# Mutations of a minibinder against a Micavibrio aeruginosavorus TetR family protein

Target, a TetR family regulator (possibly one domain of it): MSDMREQVLRVAGELTQARGFNGFSYIDLSDAVGIKTSSIHYYFKKKDDLAVALIERQRKIVGEKLAAIDVVQMSPQASLQALGDLFKSFITGRQDNFCLCGMLAAEFAAMNDAARAALKAYFDDMRGWLAGQFVRLDPSIPSDQAQAKALCFIGALEGVLLIARLENNPALIDQAIAPFLHP

Starting binder, 65 residues: MLSGDKKELEKLEKELEKLKKKIYPEIVYGPDGDLKELRKLLKEFKKIFKVYQKIKKVYDKEHGQ

Predicted starting complex, target first:
């Protein structure tokens, strides 16, 4: 991935966070990056291609963070809290991270099949990782119940993030996940 | 388990938890794709892996044949 392509993606993510994905044009993006609009089209022929690239970029970022948690063998409670803390970072502005995939999932009807598949893959990665943490937390849990908890955990995080952003109150994320931290 | 081995395991486990607490913000909040930050993370991972190796050696000695 070229340095310019990555810079375009980073700025596009910031615009998506600020305005929504359908709230900016390639002209807006080229102005924000400081390059010609034709250069944006060179990297991302259609806006749907940009959406896929943004989703895949966030999938890689989150996946690397979850893998690092696994490698250092944090407890399942600490691992679940770490994902909650990642979601809090979307509110506090400590990183250029954004709740991109949740926002793009809300714009699902506007997404082509490739973007929908990328979103599904992102949420499938998170569900699989979370189900594993719930098995670690309660080794007697049936597999289907671990999967159900993973789904509810993601739903709680994505749903509470909307409220927490509105109220500028990241502590609501801790409240939403607290019931899941015990077997 | 020998009492010395148990005391060493407790010391190593405390060291491991301290290192985990230190690396946590770098994992969760650290910037992505930055080579400088990646090198910093690798250094902290190496420290953690060294502690795990010492723990493994204590367990291998306890269960040695």
């Amino acid at each position: 991935m070229s340095d310019m392509r990555e810079q375009v993606l980073r700025v596009a993510g910031e615009l998506t966070q600020a305005r929504g994905f359908n709230g900016f044009s390639y002209i807006d993006l080229s102005d924000a990056v400081g390059i010609k609009t034709s250069s944006i089209h060179y990297y991302f022929k259609k806006k749907d291609d940009l959406a896929v690239a943004l989703i895949e970029r966030q999938r890689k970022i989150v996946g690397e963070k979850l893998a690092a948690i696994d490698v250092v063998q944090m407890s399942p409670q600490a691992s679940l809290q770490a994902l909650g803390d990642l979601f809090k970072s979307f509110i506090t502005g400590r990183q250029d991270n954004f709740c991109l995939c949740g926002m793009l999932a809300a714009e699902f009807a506007a997404m082509n099949d490739a973007a929908r598949a990328a979103l599904k893959a992102y949420f499938d990665d998170m569900r699989g990782w979370l189900a594993g943490q719930f098995v670690r937390l309660d080794p007697s849990i049936p597999s289907d119940q671990a999967q159900a908890k993973a789904l509810c955990f993601i739903g709680a995080l994505e749903g509470v993030l909307l409220i927490a952003r509105l109220e500028n109150n990241p502590a609501l994320i801790d409240q939403a996940i607290a019931p899941f931290l015990h077997p | 388990m020998l009492s010395g081995d148990k005391k060493e395991l407790e010391k190593l486990e405390k060291e491991l938890e301290k290192l985990k607490k230190k690396i946590y913000p770098e994992i969760v909040y650290g910037p992505d794709g930055d080579l400088k930050e990646l090198r910093k993370l690798l250094k902290e991972f190496k420290k953690i892996f060294k502690v795990y190796q010492k723990i493994k050696k204590v367990y291998d000695k306890e269960h040695g044949q």

The target site considered here comprised two helical stretches, Arg57 to Val72 and Gln81 to Phe90, and the loop residues Gln73, Met74, Asp96 and Asn97. It mixed nonpolar side chains such as Ile61, Ala68 and Val71 with charged ones such as Glu64, Lys65 and Asp85.

All structures and binding effects described here were computed, and none was measured. Every mutation was in the binder, and each mutant was built from the running best and compared with it. The starting design, the first running best, had no reliable modelled position on the target.

## Valine in place of Lys20, tyrosine in place of Phe45

Lys20 lay in the binder's first helix and Phe45 in its second, neither with assignable contacts. The mutant gave a predicted loss and was dropped. Its placement stayed uncertain, so contacts could not explain the result.

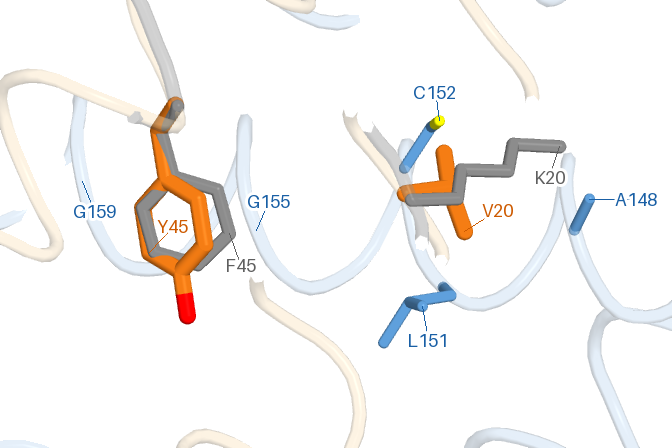
Val20 and Tyr45 near target Leu151 and Cys152, with the old binder overlaid on the new pose (old side chains gray, new ones orange, target residues blue). Each close-up shows one of several predicted models, with close polar atoms joined by dashes; some don't hold up in repeat predictions, and the text doesn't count them.

## Phenylalanine in place of Tyr29, alanine in place of Phe49

These mutations removed a hydroxyl from the first helix and a ring from the second, where no partners could be assigned. A predicted loss followed. The binder still had no dependable pose, and neither mutation could be singled out.

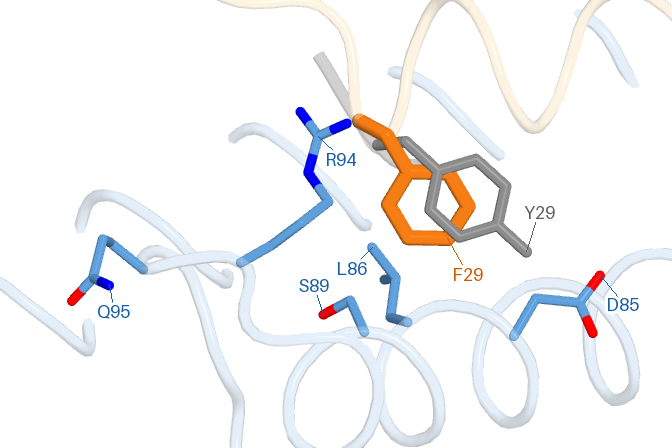
Phenylalanine in place of Tyr29, with target Asp85, Leu86 and Ser89.

## Phenylalanine in place of Tyr24 and of Tyr52

One tyrosine in each helix, both without known partners, gave up its hydroxyl. The pair brought a predicted loss, leaving the starting design as the running best. With docking still unresolved, the cause was unclear.

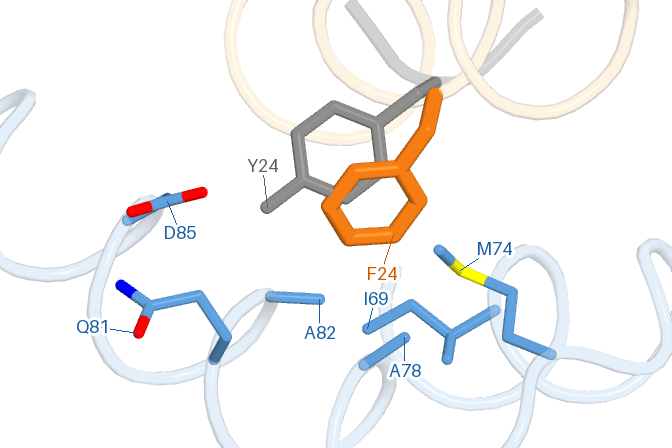
Phenylalanine in place of Tyr24, with target Met74, Ala82 and Asp85.

## Asparagine in place of Val28

Val28, late in the first helix, had no assignable contacts. Asparagine produced a predicted gain, and this mutant became the running best. The binder now docked credibly, with Asn28 grazing target Asp85, Leu86 and Ser89. A polar side chain may have suited this partly polar patch better than valine, though such light contacts hardly explained the whole change.

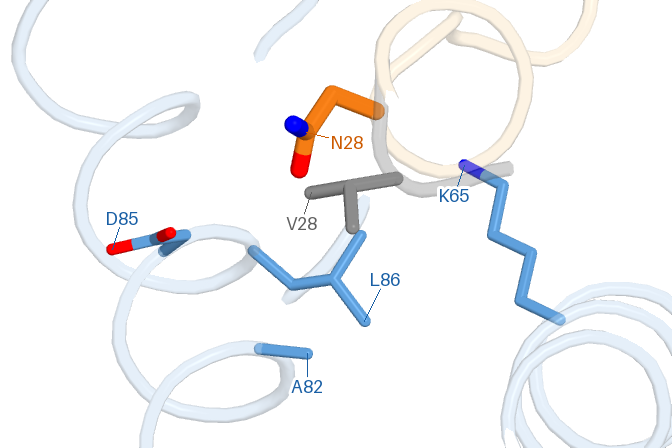
Asparagine in place of Val28, with target Ala82, Asp85 and Leu86.

## Arginine in place of Phe45

In the running best, Phe45 of the second helix rested on target Val71 and Val72. The predicted loss with arginine was large, and the mutant was discarded. No trustworthy pose remained, probably because a flexible, charged side chain was a poor substitute for a ring covering two valines.

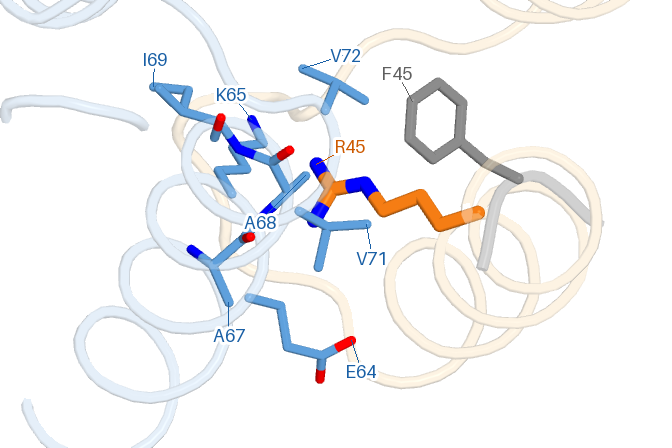
Arginine in place of Phe45, overlaid on the earlier pose beside target Val71 and Val72.

## Arginine in place of Leu38, phenylalanine in place of Leu42

Both second-helix leucines touched target Ala68, and Leu42 also reached Val71. Together the mutations caused a large predicted loss and were set aside. The binder no longer settled on the target. Arginine's charge or phenylalanine's bulk could have disrupted close packing over the small alanine, but the two were not tested apart.

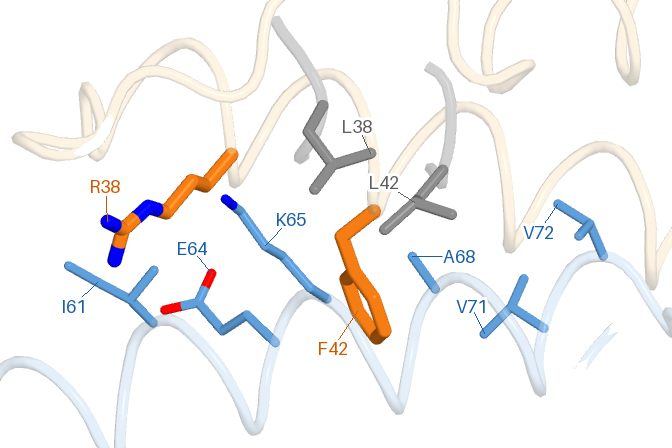
Arg38 and Phe42 overlaid on the earlier pose, with target Lys65, Ala68 and Val71.

## Glutamine in place of Leu42, methionine in place of Lys46

Leu42 lay against target Ala68 and Val71, and Lys46, a turn further along, against Val71. This mutant showed a predicted loss and was not kept. Gln42 retained only Ala68, while Met46 still met Val71. Burying a polar amide or removing the lysine's charge might have been costly, but the contacts did not settle which.

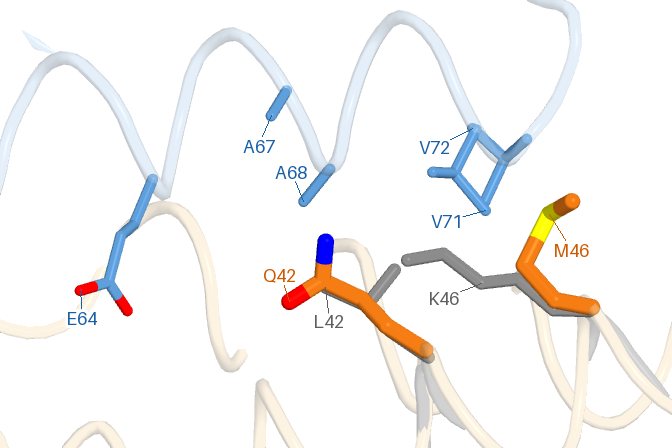
Gln42 and Met46, with target Ala68 and Val71.

## Threonine in place of Asn28, tyrosine in place of Phe49

Asn28 only brushed target Asp85, Leu86 and Ser89, while Phe49 of the second helix leaned on target Gln73. The result was a large predicted gain, and both mutations entered the running best.

Thr28 packed against target Ala82 and Asp85, and its backbone hydrogen-bonded to Ser89. Tyr49 kept the packing on Gln73 and added a hydrogen bond to it, while binder Ile27 lost touch with target Lys65. Threonine's methyl and hydroxyl plausibly suited a half-polar patch, and tyrosine offered the glutamine a polar partner. Neither mutation could be credited alone.

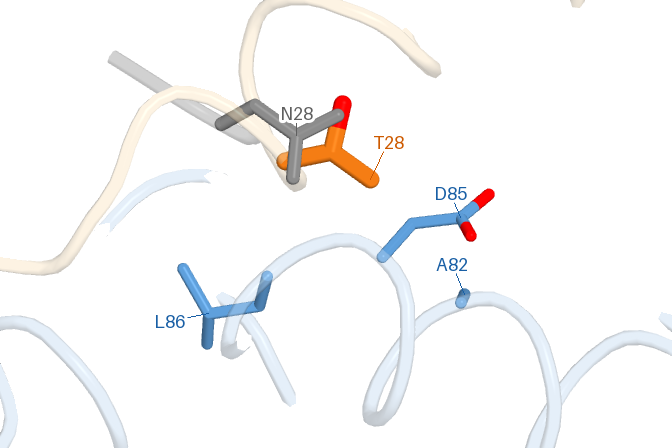
Threonine in place of Asn28, with target Ala82, Asp85 and Leu86.

## Phenylalanine in place of Lys20, methionine in place of Leu35

Lys20 lay against target Val72, and Leu35, early in the second helix, against target Ile61 and Glu64. A large predicted loss ruled the pair out. The pose became unreliable, and this mutant alone could not show which mutation was responsible.

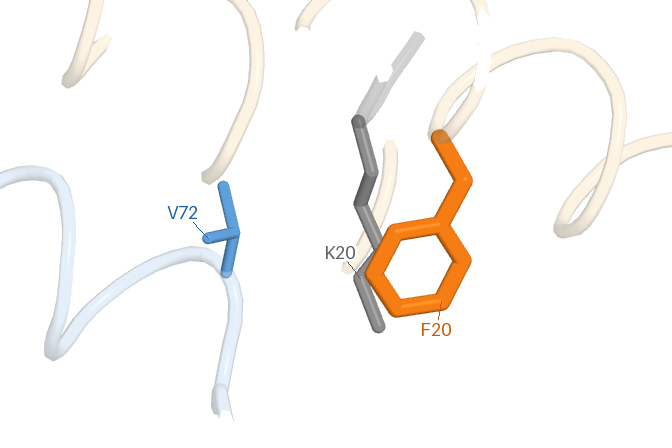
Phenylalanine in place of Lys20, overlaid on the earlier pose beside target Val72.

## Phenylalanine in place of Lys20

Here only Lys20, which touched target Val72, was changed. The mutant suffered a large predicted loss and was rejected. It too lacked a reliable pose, so phenylalanine could account for the preceding result without Met35. Lysine can lay its slender chain on a valine while keeping its charge in water, an arrangement a rigid ring probably could not reproduce.

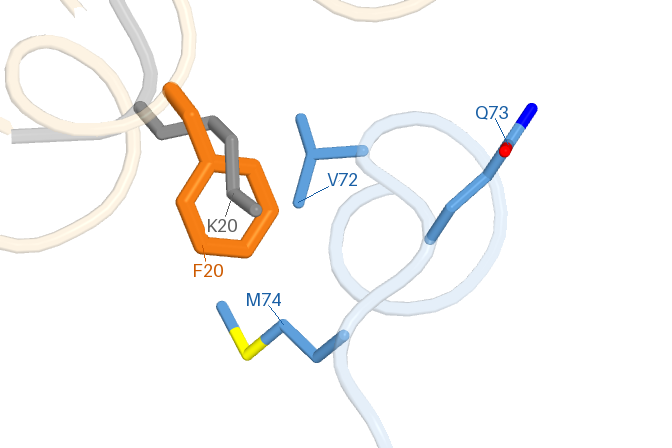
Phenylalanine in place of Lys20, overlaid on the earlier pose with target Val72, Gln73 and Met74.

## Threonine in place of Leu42

Leu42 spanned target Ala68 and Val71. Predicted binding was essentially unchanged with threonine, and the running best kept its leucine. Thr42 touched only Ala68, suggesting that this position's contact with Val71 was dispensable. Losing that contact was therefore unlikely to be the whole explanation for the earlier glutamine-containing mutant.

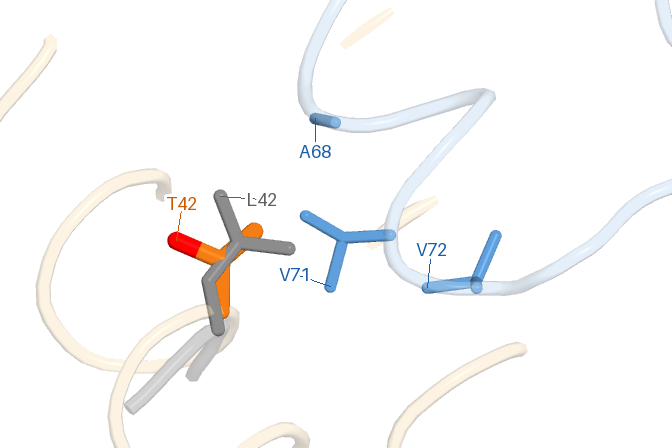
Threonine in place of Leu42, with target Ala68, Val71 and Val72.

## Alanine in place of Leu38

Leu38 now covered target Lys65 and Ala68. Shortening it led to a predicted loss, so leucine stayed. Ala38 made no lasting contact with the target. Binder Ile27 and Leu35 picked up Lys65, and binder Arg39 no longer sat near the like charge of target Lys60, but these shifts apparently did not make up for the missing packing.

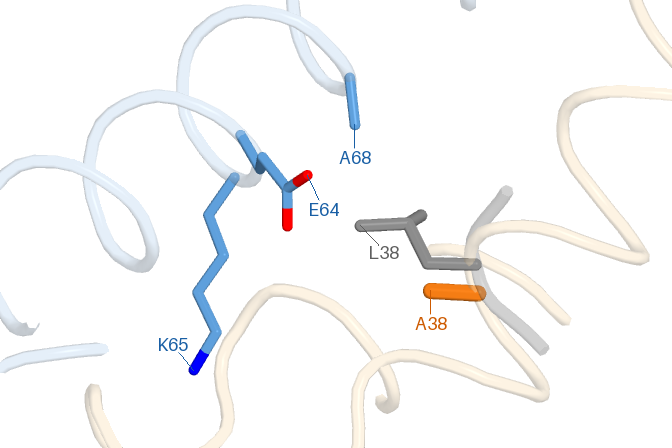
Alanine in place of Leu38, with target Glu64, Lys65 and Ala68.

## Threonine in place of Asp5

Asp5, near the start of the first helix, had no steady partner on the target. The mutation made no appreciable predicted difference and was not carried forward. Thr5 also stayed clear of the interface, which probably explained the indifference.

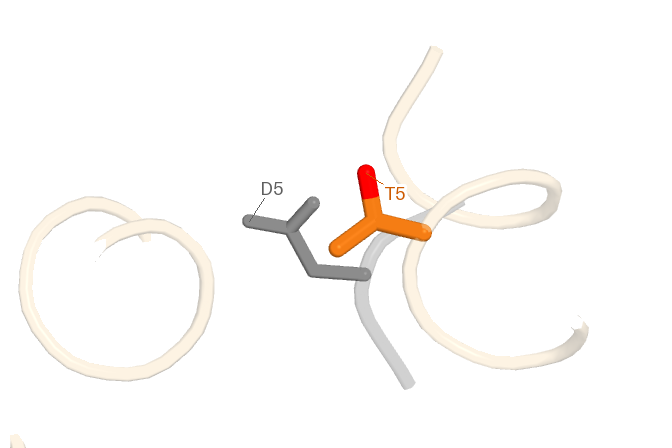
Threonine in place of Asp5, with no target residue close enough to draw.

## Phenylalanine in place of Lys20, threonine in place of Leu42

Lys20 touched target Val72, and Leu42 touched target Ala68 and Val71. Combining these mutations gave a large predicted loss, and the running best stood. No dependable pose survived. Since Thr42 alone had been tolerated and Phe20 alone had not, phenylalanine was the likely cause.

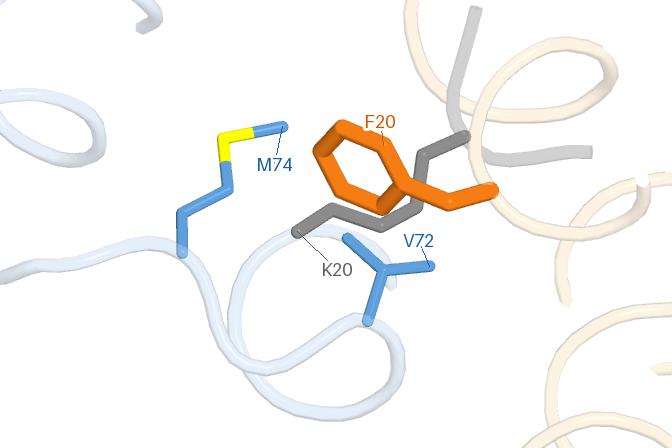
Phenylalanine in place of Lys20, overlaid on the earlier pose with target Val72 and Met74.

## Methionine in place of Leu38

Leu38 rested on target Lys65 and Ala68. With methionine, predicted binding held about level, and leucine was retained. Met38 kept both contacts and also reached target Glu64. Set beside the alanine mutant, this suggested that the position needed a nonpolar side chain long enough to reach the target helix, with further reach adding little.

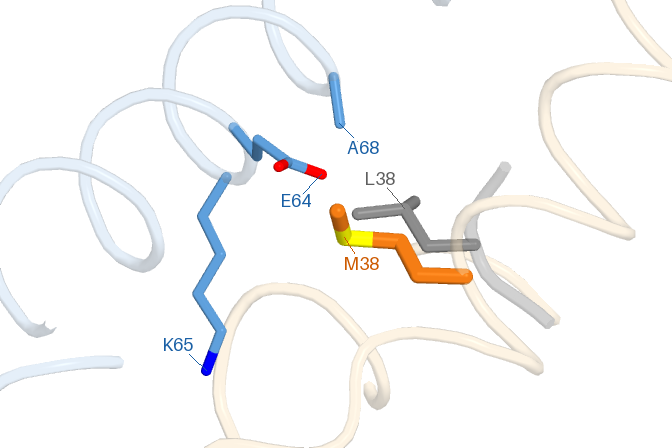
Methionine in place of Leu38, with target Glu64, Lys65 and Ala68.

## The overall best design

The best design carried threonine in place of Val28 and tyrosine in place of Phe49. It had a confidently modelled interface and a large predicted gain over the start.

Final binder: MLSGDKKELEKLEKELEKLKKKIYPEITYGPDGDLKELRKLLKEFKKIYKVYQKIKKVYDKEHGQ

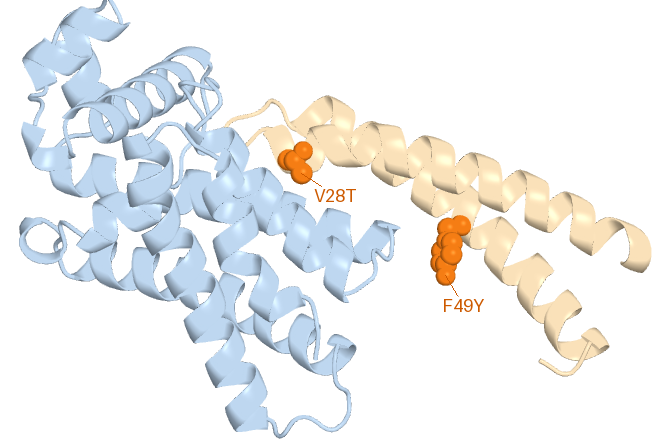
The final complex, with the target pale blue, the binder pale orange and the side chains that differed from the start as orange spheres.

## What the predictions favored

The predictions favored a largely nonpolar binder face along the target helix from Ile61 to Val72. Binder Leu35, Leu38, Leu42 and Phe45 supplied it from the second helix, and Ile23 and Ile27 from the first. Position 38 accepted leucine or methionine, and position 42 leucine or threonine. Phenylalanine at 45 and lysine at 20, both against target Val72, were preferred to the alternatives tried.

Around this face, the favored design placed polar groups: Thr28 by target Ala82 and Asp85, Tyr49 bonded to target Gln73, and Tyr24 bonded to target Asp85. The binder's backbone at Thr28 and Gly30 held target Ser89, and binder Arg39 formed a salt bridge with target Glu64, though these bonds were not tested individually.

The clearest things to avoid were phenylalanine at 20, arginine at 45 and alanine at 38. Arg38 with Phe42, and Gln42 with Met46, were disfavored as pairs.